# Shaping a nanobody against TsaE

The starting design is a 119-residue nanobody that sets its CDR loops against helices of TsaE, a tRNA threonylcarbamoyladenosine biosynthesis protein from Bacteroidota. All structures and binding changes here are computed, not measured.

Target sequence: MELTYTLQELPEIAGKVLSAATTKTLLFYGEMGVGKTTFINVLAKKLGVSEVMGSPTFSIVNEYELANDLLYHFDCYRIETEDEALDIGIEDYLDSGHWCFIEWPERIESLLPKDTTRIQLTKNQNGSRTVYIESL

Starting nanobody: QVQLVESGGGLVQAGGSLRLSCAASGSIDVILEQGWYRQAPGKQRELVATIDDDGGTKYADSVKGRFTISRDNAKNTVYLQMNSLKPEDTAVYYCRHDLISSLELGEYWGQGTQVTVSS

Co-folded model of the target and the binder:
Amino acid sequence: MELTYTLQELPEIAGKVLSAATTKTLLFYGEMGVGKTTFINVLAKKLGVSEVMGSPTFSIVNEYELANDLLYHFDCYRIETEDEALDIGIEDYLDSGHWCFIEWPERIESLLPKDTTRIQLTKNQNGSRTVYIESL
Amino acid sequence: QVQLVESGGGLVQAGGSLRLSCAASGSIDVILEQGWYRQAPGKQRELVATIDDDGGTKYADSVKGRFTISRDNAKNTVYLQMNSLKPEDTAVYYCRHDLISSLELGEYWGQGTQVTVSS
């Protein structure tokens, strides 16, 4: 699935992405500044997160409550070794059955489950974005 | 920066009506949720009503059937129609917007507007 959008269209697009997702582990790919964290925050709001979300770049993971579930938001940008991810117990989060939204999943490639939803964001020349969704 | 301005508060007799307005201004990319909260003296701020980007609404039990939240997306404005007002509705009413500004999701609050319901 491929969708082009403006920031004003993002709530509608986020709903379509959630409907297209085949797993609860969503991997977010894209260059710095493309809007991965903003996209994740809108997806989380659609899932029912009521609090304002921040990027977990320094904490690596933030946890958010849903009505009958949890959302784990990971930012792996600062992870230099997979041992750092193992030290925070990332395998427990990935195996929990809860939602996992992962920025910079390249940093932990060998730790990722086989069944994931890959989300690629690109910024277009006109300032719009394109989202590409692929289930593995 | 993003600013929220409430209006429409005032003094009203029990059984009367008021309509609150809250306009958001500034650099706004998208509004995800809007709401009204209230705080009476010596009490905690409590939810009154919310409306999300899909038009879904939620109300506190104490106001269901009497209050109606609505919005005008073109004006970035949320409204609260308050009917059959009671002395217990006396409070400072605050609007809240969850919105994206400069690619950053944030929570914004107005300064508050006083609603006083006399018996």

Numbering runs sequentially along each chain, not by an antibody scheme. CDR1 covers the target's L7, Q8, P11 and V42, while CDR3 lies along L7, T38, N41 and V52. Acidic side chains from all three loops pair with the target's K45 and K46. Each step mutates the parent sequence, the best design so far.

## Step 1: E107T

Problem: E107 in CDR3 rests against the target's V52. What does a threonine do here?

Solution: Predicted affinity is higher, and E107T is kept. T107 still meets V52, while the binder's L32 gains contact with target K45 and its R96 hydrogen-bonds to the backbone of target S50. A shorter, uncharged neighbor may suit the valine and let the loops settle closer.

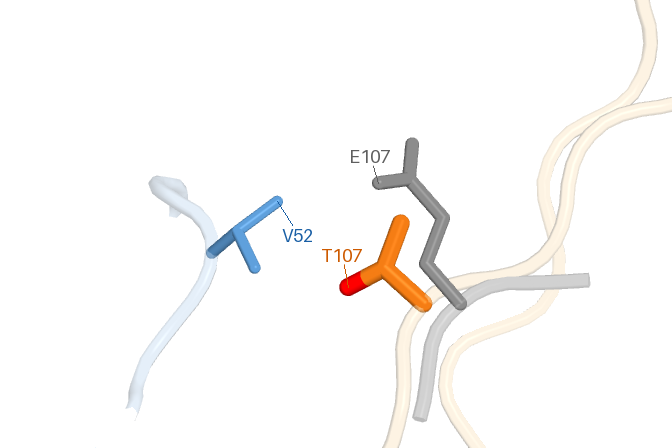
E107T beside V52, with the old side chain gray, the new one orange and target residues blue. Here and below, any dashes link polar atoms that lie close in one sampled model; some don't hold up in repeat predictions, and the text doesn't count them.

## Step 2: L32Y

Problem: L32 in CDR1 nestles among the target's P11, V42 and K45. How does tyrosine compare?

Solution: The variant underperforms badly in silico and is dropped. It has no reliable pose, possibly because the ring is too bulky for the space leucine fills.

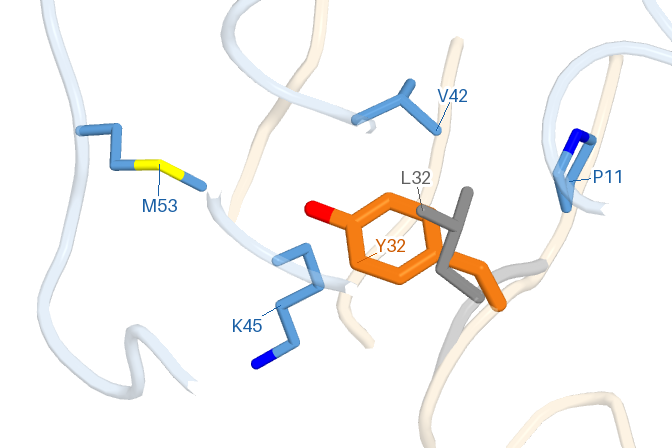
L32Y superposed on the parent's pose, with target P11, V42, K45 and M53.

## Step 3: E33G

Problem: E33 in CDR1 leans on the target's K45 and forms a salt bridge with it. What follows from a glycine?

Solution: E33G is predicted to weaken binding, so glutamate stays. The binding mode becomes uncertain. Glycine offers neither charge nor side-chain packing, and may also loosen the loop.

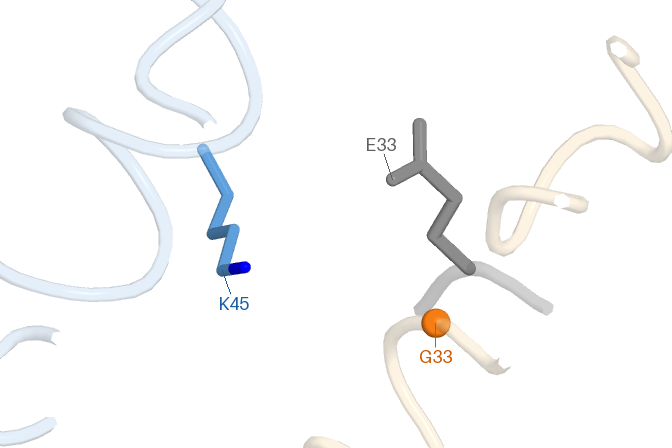
E33G with target K45.

## Step 4: R96F and I100Q

Problem: In CDR3, R96 bonds to the target's S50 backbone near the like-charged K45, and I100 touches target L7. How do phenylalanine and glutamine fare?

Solution: The pair comes out far behind in the prediction and is discarded. No dependable pose emerges. Losing arginine's hydrogen bond or making position 100 polar could each be responsible.

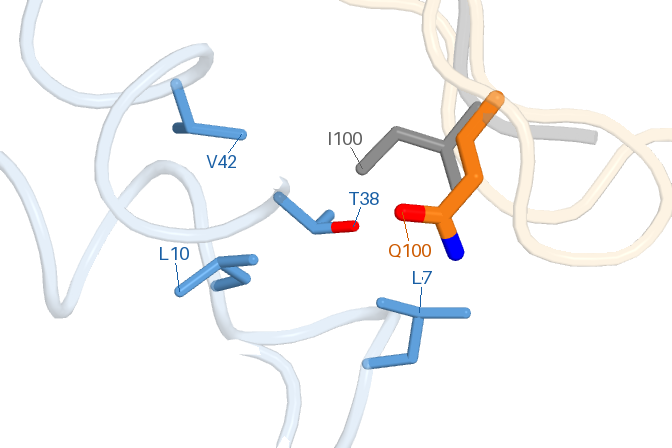
I100Q superposed on the parent's pose, with target L7, L10, T38 and V42.

## Step 5: D29T and I100M

Problem: D29 in CDR1 and I100 in CDR3 both contact the target's L7. What if they become threonine and methionine?

Solution: The predicted effect is strongly negative, and the parent sequence stands. The variant cannot be placed with confidence. Methionine is hydrophobic but unbranched, so shape may matter, though D29T could equally be the cause.

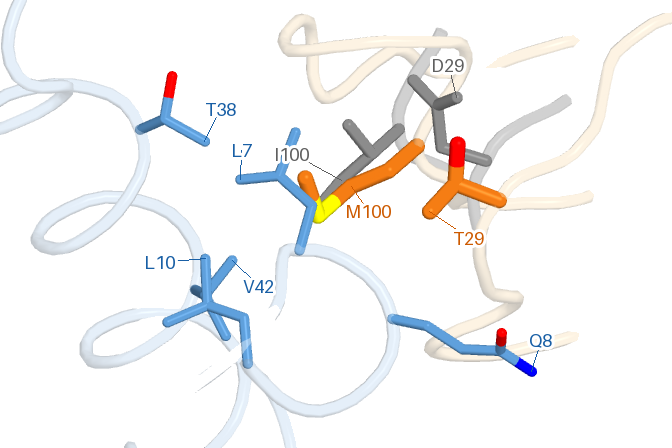
D29T and I100M with target L7, Q8, L10, T38 and V42.

## Step 6: L105I

Problem: L105 in CDR3 lies against the target's N41 and V42. What does its isomer do?

Solution: Predicted affinity is lower, so leucine remains. I105 keeps N41 but loses V42, and the binder's L32 slips off target K45. Branching closer to the backbone probably fills this site less well.

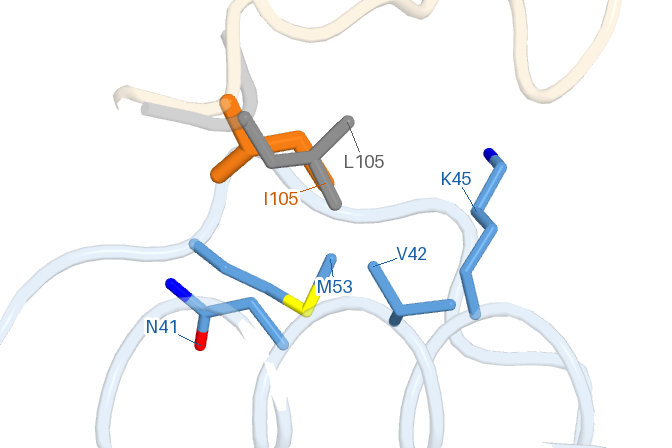
L105I with target N41, V42, K45 and M53.

## Step 7: D98E and L105N

Problem: In CDR3, D98 forms a salt bridge with the target's K45, and L105 covers target N41 and V42. What comes of a longer acid and an amide?

Solution: Together they are predicted to weaken binding sharply, and neither is kept. The pose is unresolved. Glutamate might misplace the charge, or asparagine might offer too little nonpolar surface.

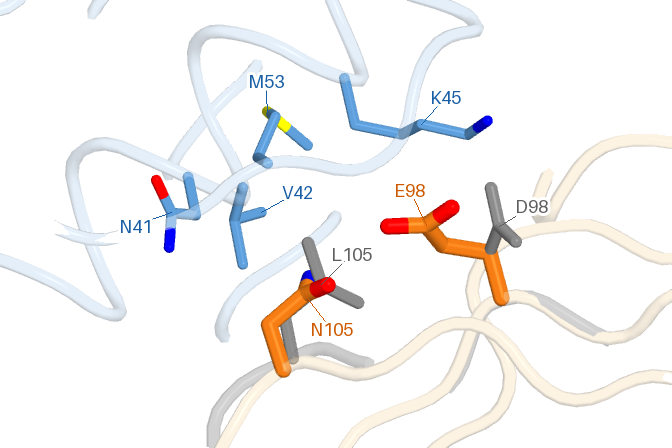
D98E and L105N superposed on the parent's pose, with target N41, V42, K45 and M53.

## Step 8: D53E

Problem: D53 in CDR2 pairs with the target's K46. What difference does an extra methylene make?

Solution: In this parent sequence, D53E falls far behind in the prediction and is set aside. No trustworthy pose is found. The charge is unchanged, and the contacts do not explain the loss.

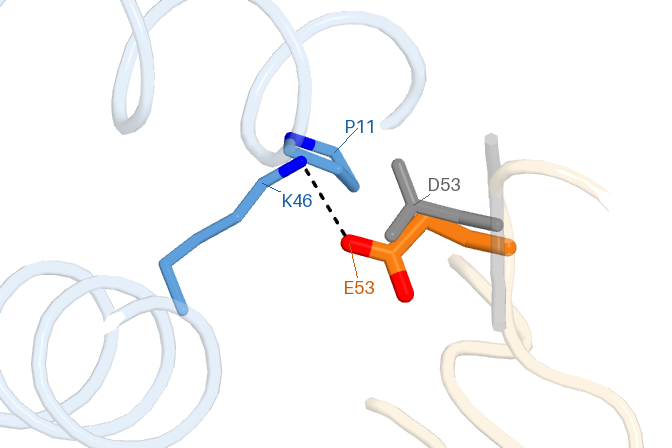
D53E with target P11 and K46.

## Step 9: V30T and I100L

Problem: V30 in CDR1 touches the target's P11, and I100 touches target L7. How do the similarly sized threonine and leucine perform?

Solution: They underperform by a wide margin in silico and are not retained. The docking is uncertain. A hydroxyl beside proline or altered branching at position 100 might disturb the fit.

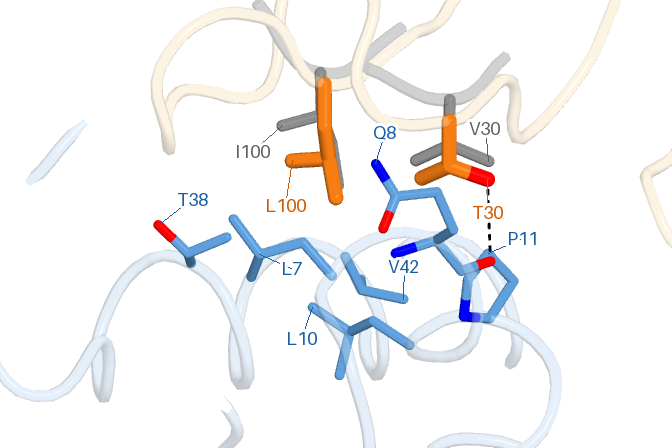
V30T and I100L with target L7, Q8, L10, P11, T38 and V42.

## Step 10: G56S and L103E

Problem: G56 in CDR2 has no lasting target contact, while L103 in CDR3 makes a backbone hydrogen bond to the target's T38. What do serine and glutamate bring?

Solution: The variant comes out ahead in the prediction, and both mutations are carried forward. E103 keeps the backbone bond, touches target L7 and forms salt bridges with K123 and R129 on the target's strands. The binder's V30 also meets target Q8. S56 makes no steady contact, so the new charge pairing is the likelier cause, though it is not tested alone.

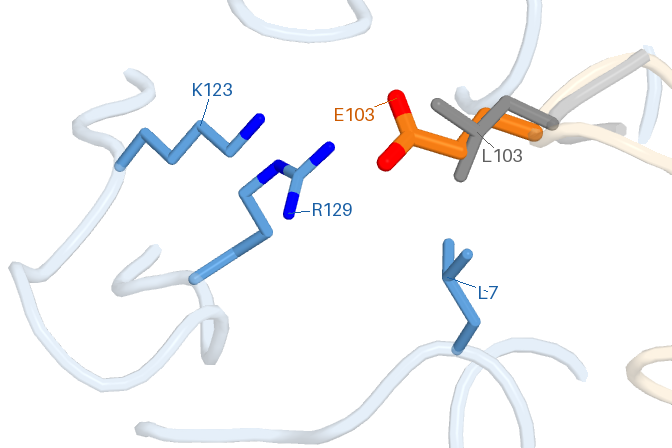
L103E with target L7, K123 and R129.

## Step 11: D29E and L105F

Problem: D29 sits against the target's L7, and L105 against its N41 and V42. What happens with glutamate and phenylalanine?

Solution: Predicted affinity is much higher, and this becomes the parent sequence. E29 stays on L7. F105 keeps N41 and exchanges V42 for K45 and M53, while the binder's I100 now rests on target T38. The ring plausibly benefits from covering methionine and lysine's hydrocarbon stem, but D29E may contribute too.

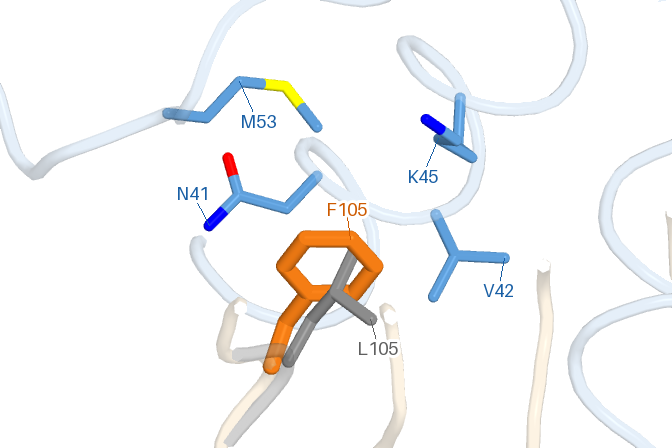
L105F with target N41, V42, K45 and M53.

## Step 12: D98I and I100P

Problem: D98 pairs with the target's K45, and I100 contacts target T38. How does CDR3 respond to isoleucine and proline?

Solution: The predicted effect is heavily negative, and both are dropped. No clear binding mode remains. Isoleucine cannot form the salt bridge, and proline may distort the loop.

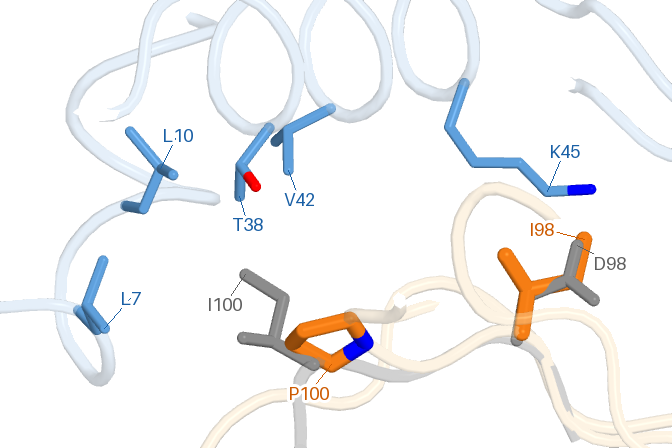
D98I and I100P superposed on the parent's pose, with target L7, L10, T38, V42 and K45.

## Step 13: D53E and D54E

Problem: D53 and D54 in CDR2 both form salt bridges with the target's K46. What if both are lengthened?

Solution: Predicted binding is essentially unchanged, so the aspartates stay. Both glutamates reach K46, and E53 also touches target P11. The contrast with step 8 suggests that tolerance of D53E depends on D54E or on the mutations adopted since.

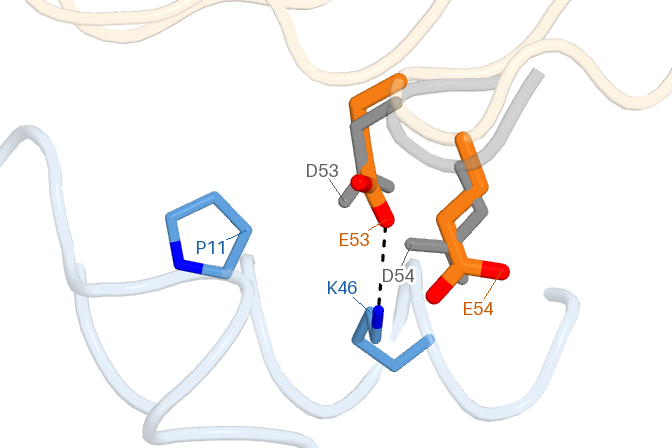
D53E and D54E with target P11 and K46.

## Step 14: E29L and R96Y

Problem: E29 touches the target's L7, and R96 bonds to the target's S50 backbone near K45. How do leucine and tyrosine compare?

Solution: This combination is predicted to weaken binding greatly and is discarded. L29 contacts L7 and Q8, but Y96 has no persistent target contact. The lost hydrogen bond may outweigh any relief of charge repulsion, although E29L could share the blame.

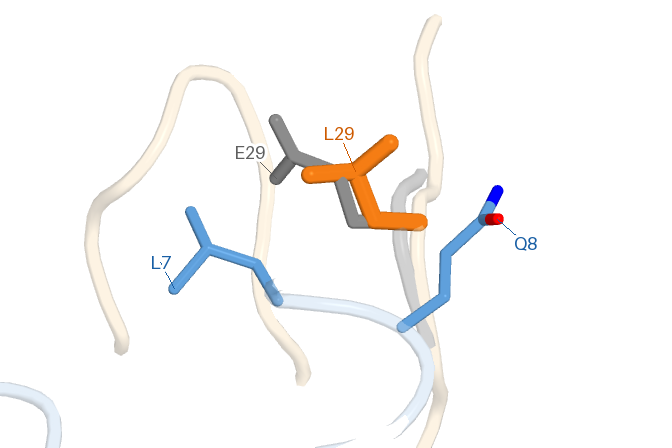
E29L with target L7 and Q8.

## Step 15: I100Y and F105Q

Problem: I100 meets the target's T38, while F105 spans target N41, K45 and M53. What results from tyrosine and glutamine?

Solution: The variant lands far behind in the prediction, leaving the parent sequence in place. Its pose is unreliable. Tyrosine may crowd the helix, and glutamine gives up the aromatic surface.

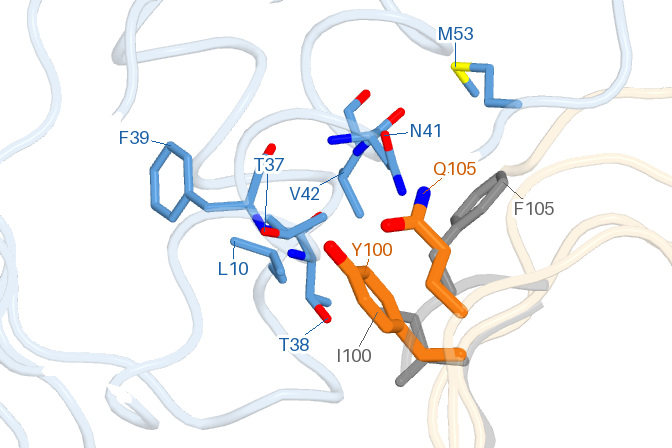
I100Y and F105Q superposed on the parent's pose, with target residues including T38, N41, V42 and M53.

## What this target wants

The best design comes from step 11 and carries D29E, G56S, L103E, F105 in place of leucine, and T107 in place of glutamate. It far outperforms the start in silico, with a confidently modelled interface.

Final nanobody: QVQLVESGGGLVQAGGSLRLSCAASGSIEVILEQGWYRQAPGKQRELVATIDDDGSTKYADSVKGRFTISRDNAKNTVYLQMNSLKPEDTAVYYCRHDLISSEEFGTYWGQGTQVTVSS

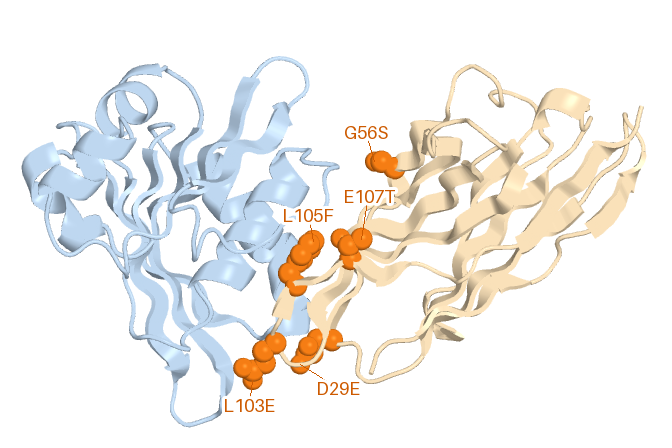
The final complex, with the target pale blue, the binder pale orange and side chains that differ from the start as orange spheres.

The predictions favor acids facing the target's basic residues: binder E33 and D98 at K45, D53 and D54 at K46, and E103 at R129. Between these, they favor compact hydrophobic side chains, with binder V30 and L32 around P11 and I100 against T38. The best design also has an aromatic F105 over N41, K45 and M53, a small T107 at V52, E29 at L7, and R96 bonded to the S50 backbone.

The single mutations argue against tyrosine at binder position 32, glycine at 33 and isoleucine at 105, and glutamate at 53 depends on context. Replacing R96, D98 or I100, or putting an amide at 105, always accompanies a large predicted loss, but each is tested only alongside another mutation, so its individual cost remains uncertain.